User: Here is the target, a NUDIX hydrolase from Burkholderia: MKERATVLCRRGDRILLVARLNARWALPGGKPQCGESLRDAARRELLEETGLACGHARYLFRIAGTHKLHHVFLAEIDADATARPANEIAHCARIDRESLGSLHCSQPTPLIVELAFDWLRQPRLVPGVIGHDMFADIAA

And here is the starting nanobody: QVQLQESGGGLVQAGGSLRLSCAASGSISSTYILTWYRQAPGKQREWVATMINGRITDYASSVEGRFTLSRDNAKNTVYLQMNSLKPEDTAVYYCNLQVGLRDYWGQGTQVTVSS

Folding the sequences together gives this model.
Amino acid sequence: MKERATVLCRRGDRILLVARLNARWALPGGKPQCGESLRDAARRELLEETGLACGHARYLFRIAGTHKLHHVFLAEIDADATARPANEIAHCARIDRESLGSLHCSQPTPLIVELAFDWLRQPRLVPGVIGHDMFADIAA
Amino acid sequence: QVQLQESGGGLVQAGGSLRLSCAASGSISSTYILTWYRQAPGKQREWVATMINGRITDYASSVEGRFTLSRDNAKNTVYLQMNSLKPEDTAVYYCNLQVGLRDYWGQGTQVTVSS
């Protein structure tokens, strides 16, 4: 299963999503390059797709999708930074959580967002593992 | 099939206001996403604001508090009210409408803010 760095950028209940032209919305992200950590991939993909520089990317959890293992990072972004769709991305926008049901999202995206907010809201009884993996801090 | 017509751009002095319109023609019977982008000369296009099904979701930090989205259901039109304009707001403004997986773009309207 191919691994993906998947990036949650949030401002309250609003989440940064991206989409290619005529495509489903997804969280920013992509696979690591040769020799690249998942944390560095998260920061690089966010910058490449949206122009946003990440000050800190905190590992939350991993979850298996249909074709990819998603390693989910919380990205901290300067409050005054402006998203600029770039590379193959045609759209980026901050979307509130209750509007996710109205979007055509990639299949794991709504679940990943829900789990990320649950993870951030509650203390964990075990290190940030969802599914079959107990690794807490892969990119550090 | 949907056609978008943008209007309301122009030349305005700093501190002034403009209202941009994005009017959709054709049948829009499902959920939609309307996004305003802008592009200044020599810069990449940047996100300004997004509305889903007439419900405002968010604004870019650079325009928050100054720009307001609204819609007129009877006219199939979304407005971008731009107040307290700054020279940095000078750009071509584009509206984009997504219906299902289809994108529709306007041709853009020029906003020029003089100091």

Where do they meet?

Model: The site centers on the target's strand from A90 to D96, with nearby loops and a helix. The binder uses its framework and all three CDR loops. Numbering runs sequentially along each chain, not by an antibody scheme. All structures and binding changes here are computed, with no confirmation by measurement.

User: What happens to binding with I to T at position 33, T to A at 50 and N to K at 96? These binder residues rest against the target's W25 and L103, A93, and H91, respectively.

Model: Binding probably deteriorates sharply, and no reliable pose emerges. Lost nonpolar contact or a long, charged lysine could be responsible, but the three mutations can't be separated. The starting design remains the baseline.

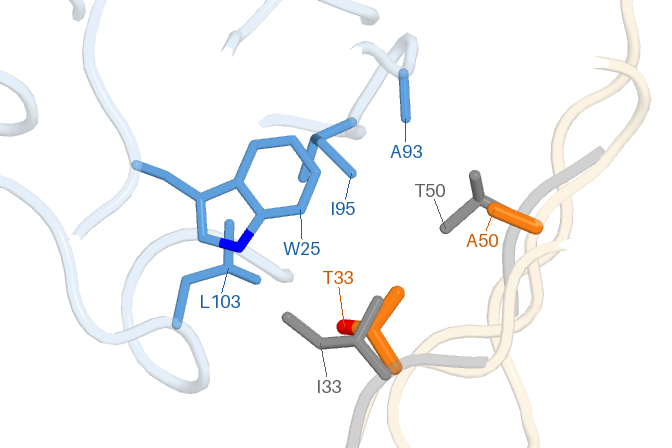
I to T at 33 and T to A at 50, overlaid on the baseline pose near target W25, A93 and L103, with old side chains gray, new ones orange and target residues blue. Dashes in these pictures mark polar contacts in a single prediction; a bond that most other predictions lack is treated as absent in the text.

User: CDR3's L101 lies against the target's R24 and H104. Tell me what L to H at position 101 does to affinity.

Model: It lowers predicted affinity greatly, leaving no trustworthy pose. Leucine may supply a nonpolar fit against those side chains that a polar ring can't match.

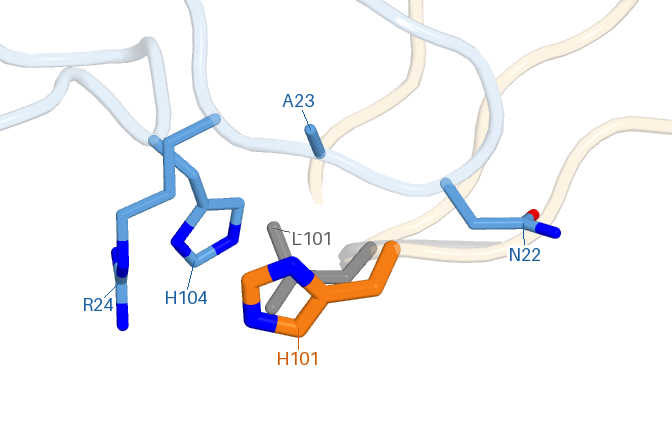
L to H at 101, near target R24 and H104.

User: Is binding better or worse with I to E at position 33, N to T at 53 and R to I at 55? In CDR2, N53 grazes the target's S102, while R55 forms salt bridges with D96 and E98 and hydrogen-bonds to S99.

Model: Far worse than the baseline, by prediction, with no dependable pose. Removing arginine from an acidic patch and placing charge beside the target's L103 are both plausible causes.

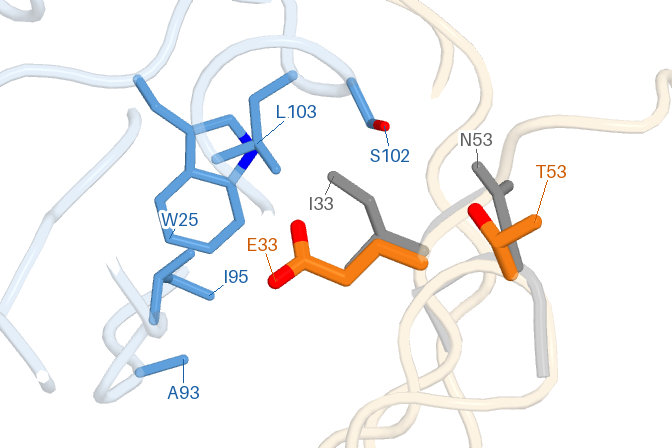
I to E at 33 and N to T at 53, overlaid on the baseline pose near target W25, S102 and L103.

User: How would T to N at position 57 change the interaction? This CDR2 threonine hydrogen-bonds to the target's R14 through its own backbone, and also to R94's backbone.

Model: It is expected to strengthen it, and this becomes the baseline. Asparagine keeps those bonds and adds one to the target's D96 backbone, which may explain the gain. Elsewhere, binder L101 picks up target A23, while binder T50 loses A93.

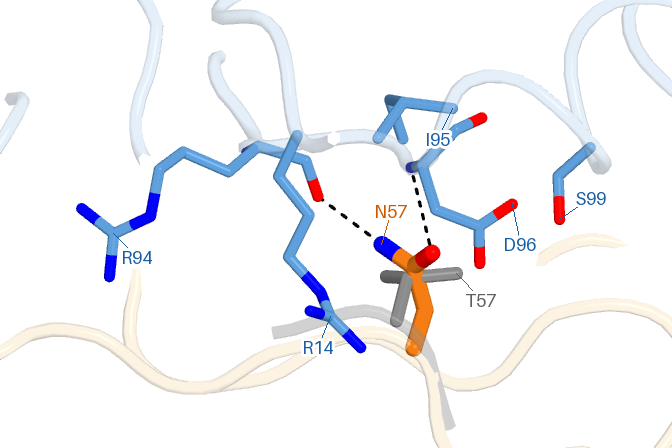
T to N at 57, near target R14, R94 and D96.

User: Assume I to V at position 33, where CDR1 meets the target's W25 and L103. Is binding predicted to drop?

Model: No, it's predicted to rise, so valine carries forward. It keeps L103 but loses W25. A smaller nonpolar residue may sit more comfortably, though the contacts alone don't explain the gain.

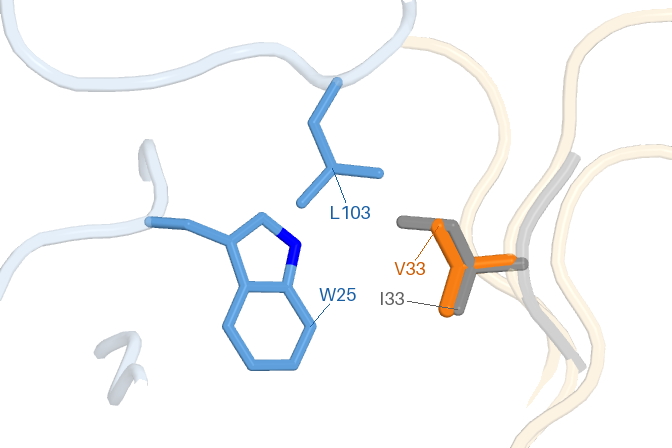
I to V at 33, near target W25 and L103.

User: What happens with V to I at position 33, N to T at 57 and L to D at 101? V33 touches the target's L103, N57 its R14 and R94 to D96, and L101 its A23, R24 and H104.

Model: Binding probably falls steeply, with no credible pose. The first two mutations simply restore the starting sequence, which does dock, so aspartate is the likely culprit. Even beside arginine, an acid seems a poor substitute for leucine's packing.

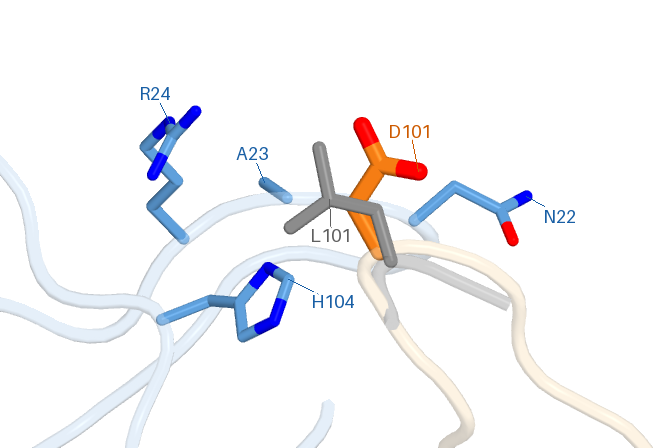
L to D at 101, near target A23, R24 and H104.

User: Tell me what G to Y at position 100, L to F at 101 and D to W at 103 do together. G100 skims the target's H104. Binder D103 sits against L21 and hydrogen-bonds to N22 and H91.

Model: They lower predicted affinity severely, and the pose becomes uncertain. Three aromatics may crowd CDR3, and tryptophan can't reproduce aspartate's side-chain bonds. No single mutation can be blamed.

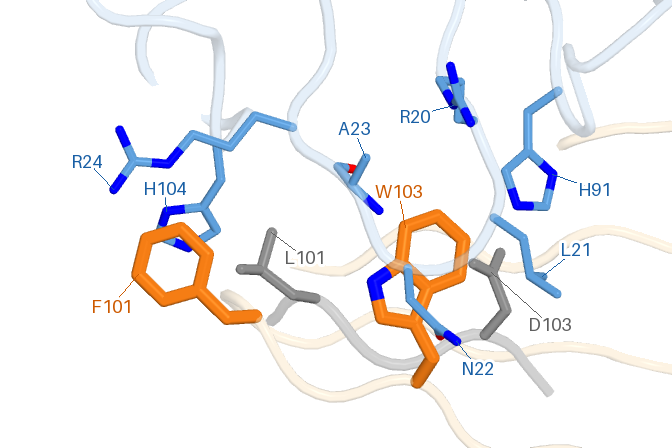
D to W at 103 and L to F at 101, near target N22, R24, H91 and H104.

User: From the same baseline contacts, is V to I at position 33, N to T at 57 and L to E at 101 better or worse?

Model: Much worse, the prediction says, without a settled pose. This is the starting design plus glutamate, so a longer acid doesn't help. Alongside histidine and aspartate, it suggests position 101 needs nonpolar character.

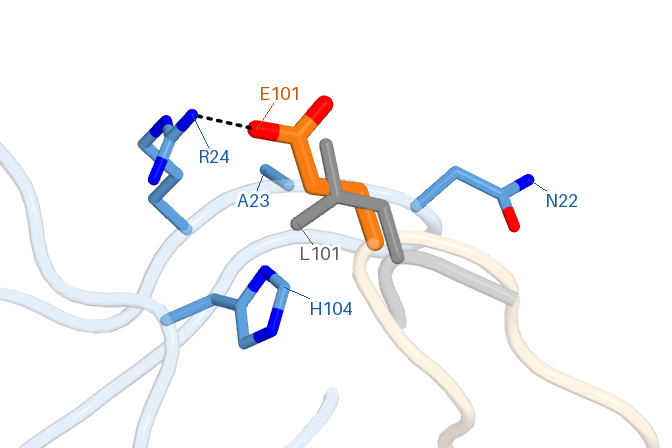
L to E at 101, near target A23, R24 and H104.

User: CDR3's Q98 packs against the target's W25 and hydrogen-bonds to it. How would Q to E at position 98 change things?

Model: It is predicted to weaken binding greatly, with no convincing pose. The shape hardly changes, so the likely problem is partly burying a charge or losing the amide's hydrogen-bond donor.

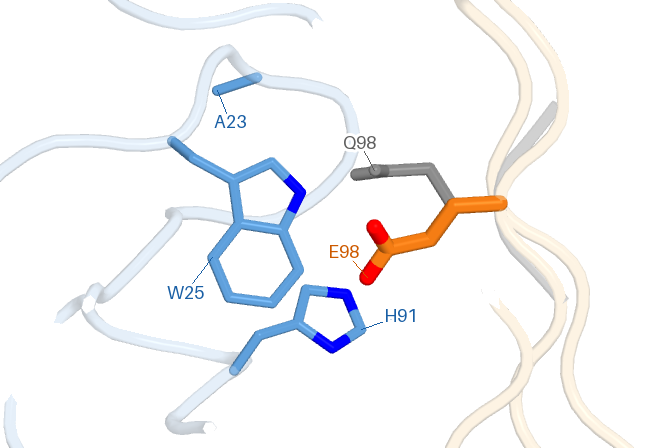
Q to E at 98, overlaid on the baseline pose near target A23 and W25.

User: Assume instead Q to H at position 98, beside that same W25. Is binding predicted to drop?

Model: No, it's predicted to stay about level, and the baseline keeps glutamine. Histidine still packs against W25 but hydrogen-bonds to the target's A23 backbone instead. Binder V33 gains contact with W25, while framework Y37 and W47 lose some contacts. A neutral hydrogen-bond donor seems acceptable here.

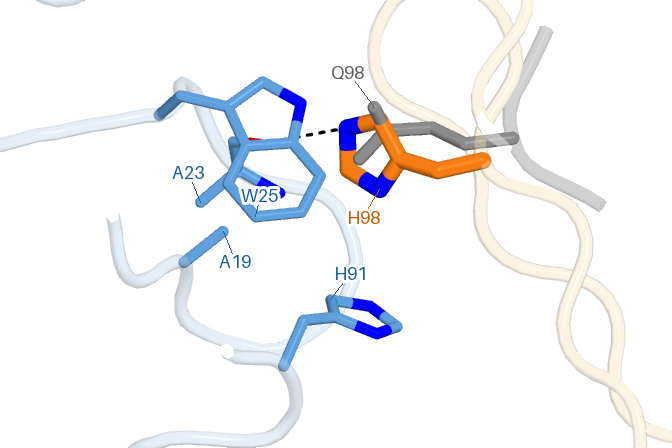
Q to H at 98, near target A23 and W25.

User: What happens with V to L at position 33, G to L at 100 and D to S at 103? The old residues meet the target's L103, the edge of H104, and L21, N22 and H91, respectively.

Model: Binding probably deteriorates badly, and no pose is reliable. Serine may be too short for aspartate's bonds, or either leucine may not fit.

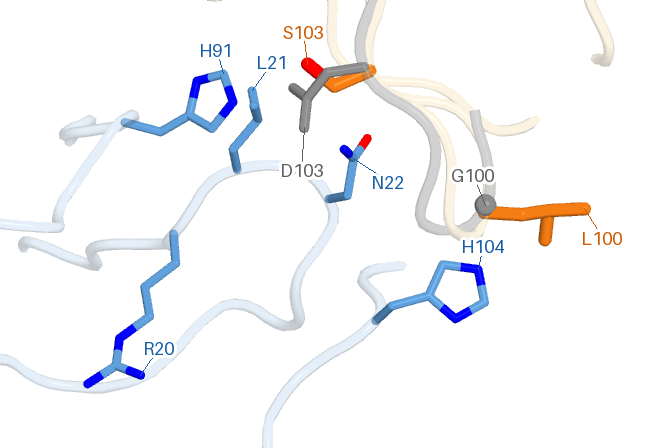
D to S at 103 and G to L at 100, overlaid on the baseline pose near target N22, H91 and H104.

User: CDR2's D58 forms salt bridges with the target's R14 and R94. Tell me what D to Q at position 58 does.

Model: It cuts predicted affinity drastically, leaving the pose unresolved. Glutamine is longer and neutral, so it presumably can't balance those arginines.

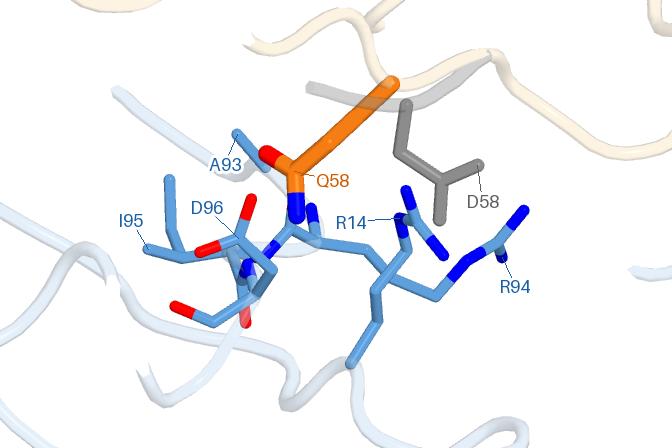
D to Q at 58, overlaid on the baseline pose near target R14 and R94.

User: Is N to I at position 57, Q to H at 98 and D to E at 103 better or worse? These residues hydrogen-bond to the target's R14, R94 and D96, to W25, and to N22 and H91, respectively.

Model: Far worse in the prediction, with no dependable pose. Histidine alone is tolerated, so suspicion falls on isoleucine's lack of a polar side chain or glutamate's extra length.

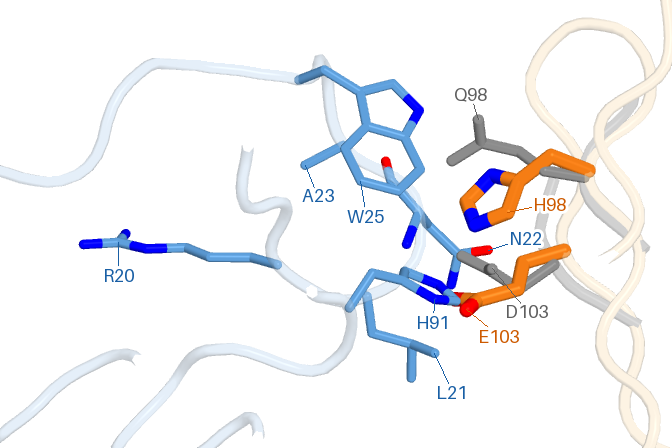
D to E at 103 and Q to H at 98, near target N22, W25 and H91.

User: How would N to T at position 96 change the interaction? This CDR3 residue leans on the target's H91.

Model: It is expected to strengthen it, giving a new baseline. Threonine still touches H91, and binder R55 regains a hydrogen bond to the target's S99. The branched side chain may steady the base of CDR3, but the local contacts offer no clear explanation.

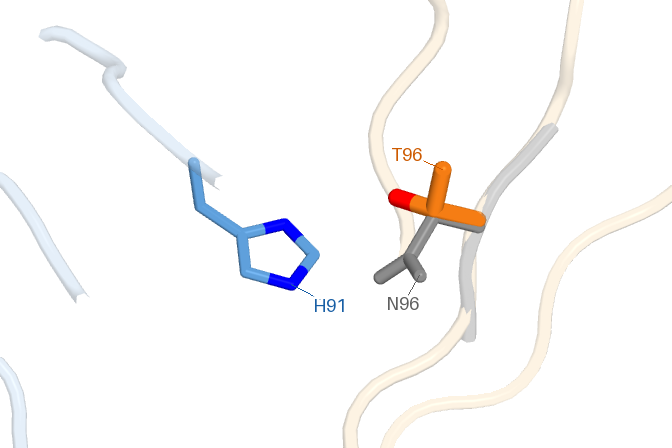
N to T at 96, near target H91.

User: Assume T to D at position 31, I to V at 52 and N to T at 57. T31 brushes the target's S102, I52 touches I95, S99 and L103, and N57 bonds to R14, R94 and D96. Is binding predicted to drop?

Model: No, it's predicted to rise, and all three carry forward. D31 lightly touches S102 and H104, V52 gives up I95, and T57 packs against I95 and D96 without the D96 hydrogen bond. Binder R55 gains a salt bridge with target E98, and binder Q98 a bond to A23's backbone. The loops may settle better together, but no mutation earns separate credit.

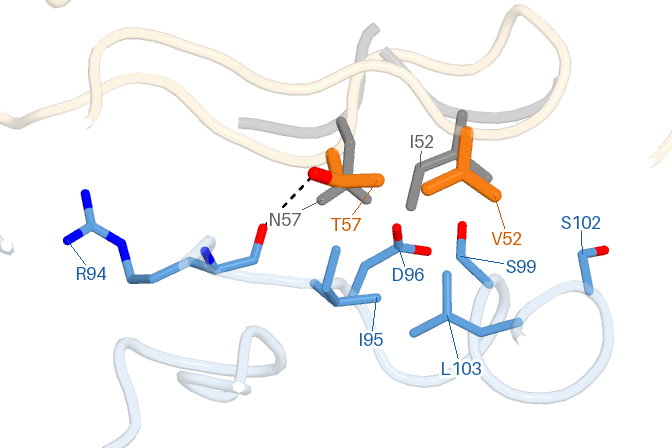
N to T at 57 and I to V at 52, near target I95, D96, S99 and L103.

User: What happens with N to L at position 53, which only grazes the target's S102?

Model: Binding probably deteriorates, so asparagine stays. Leucine packs against S102, and binder V52 and T96 gain contacts, but T57 loses I95 and Q98 loses its A23 bond. A greasy residue beside serine may not repay those shifts.

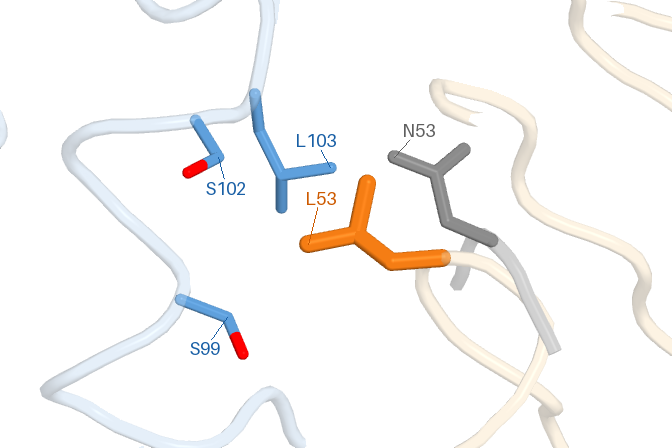
N to L at 53, near target S99, S102 and L103.

User: Which design comes out best overall?

Model: The one with D31, V33, V52 and T96, and T57 restored, is predicted to bind far better than the start: QVQLQESGGGLVQAGGSLRLSCAASGSISSDYVLTWYRQAPGKQREWVATMVNGRITDYASSVEGRFTLSRDNAKNTVYLQMNSLKPEDTAVYYCTLQVGLRDYWGQGTQVTVSS

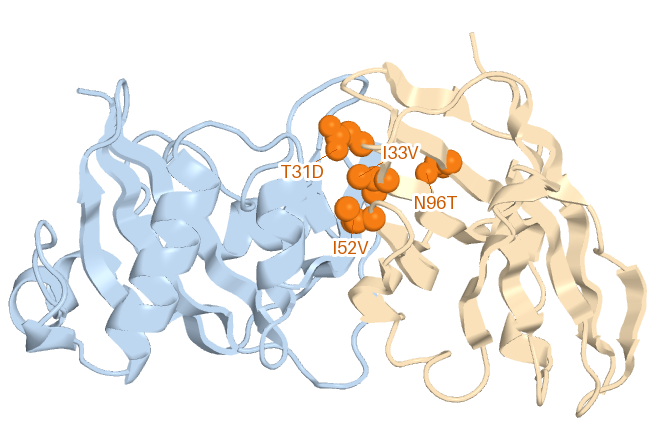
The final complex, with the target pale blue, the binder pale orange and side chains that differ from the start as orange spheres.

User: So what does this target want from a binder?

Model: The predictions favor complementary charges in CDR2: D58 against the target's R14 and R94, and probably R55 against D96 and E98. Position 57 suits a small polar residue, threonine or asparagine. Compact valines at 33 and 52 fit against the target's L103, though only the first is tested alone.

In CDR3, they favor threonine at 96, glutamine or histidine at 98 beside the target's W25, and leucine at 101. Binder D103 looks worth keeping for its bonds to N22 and H91, although it only ever changes alongside other mutations. Framework Y37, Q44 to W47, E64 and W105 also carry the modelled interface, but go untested.

Avoid acids at 98 or 101, histidine at 101, glutamine at 58 and leucine at 53, and be wary of adding several bulky residues to CDR3.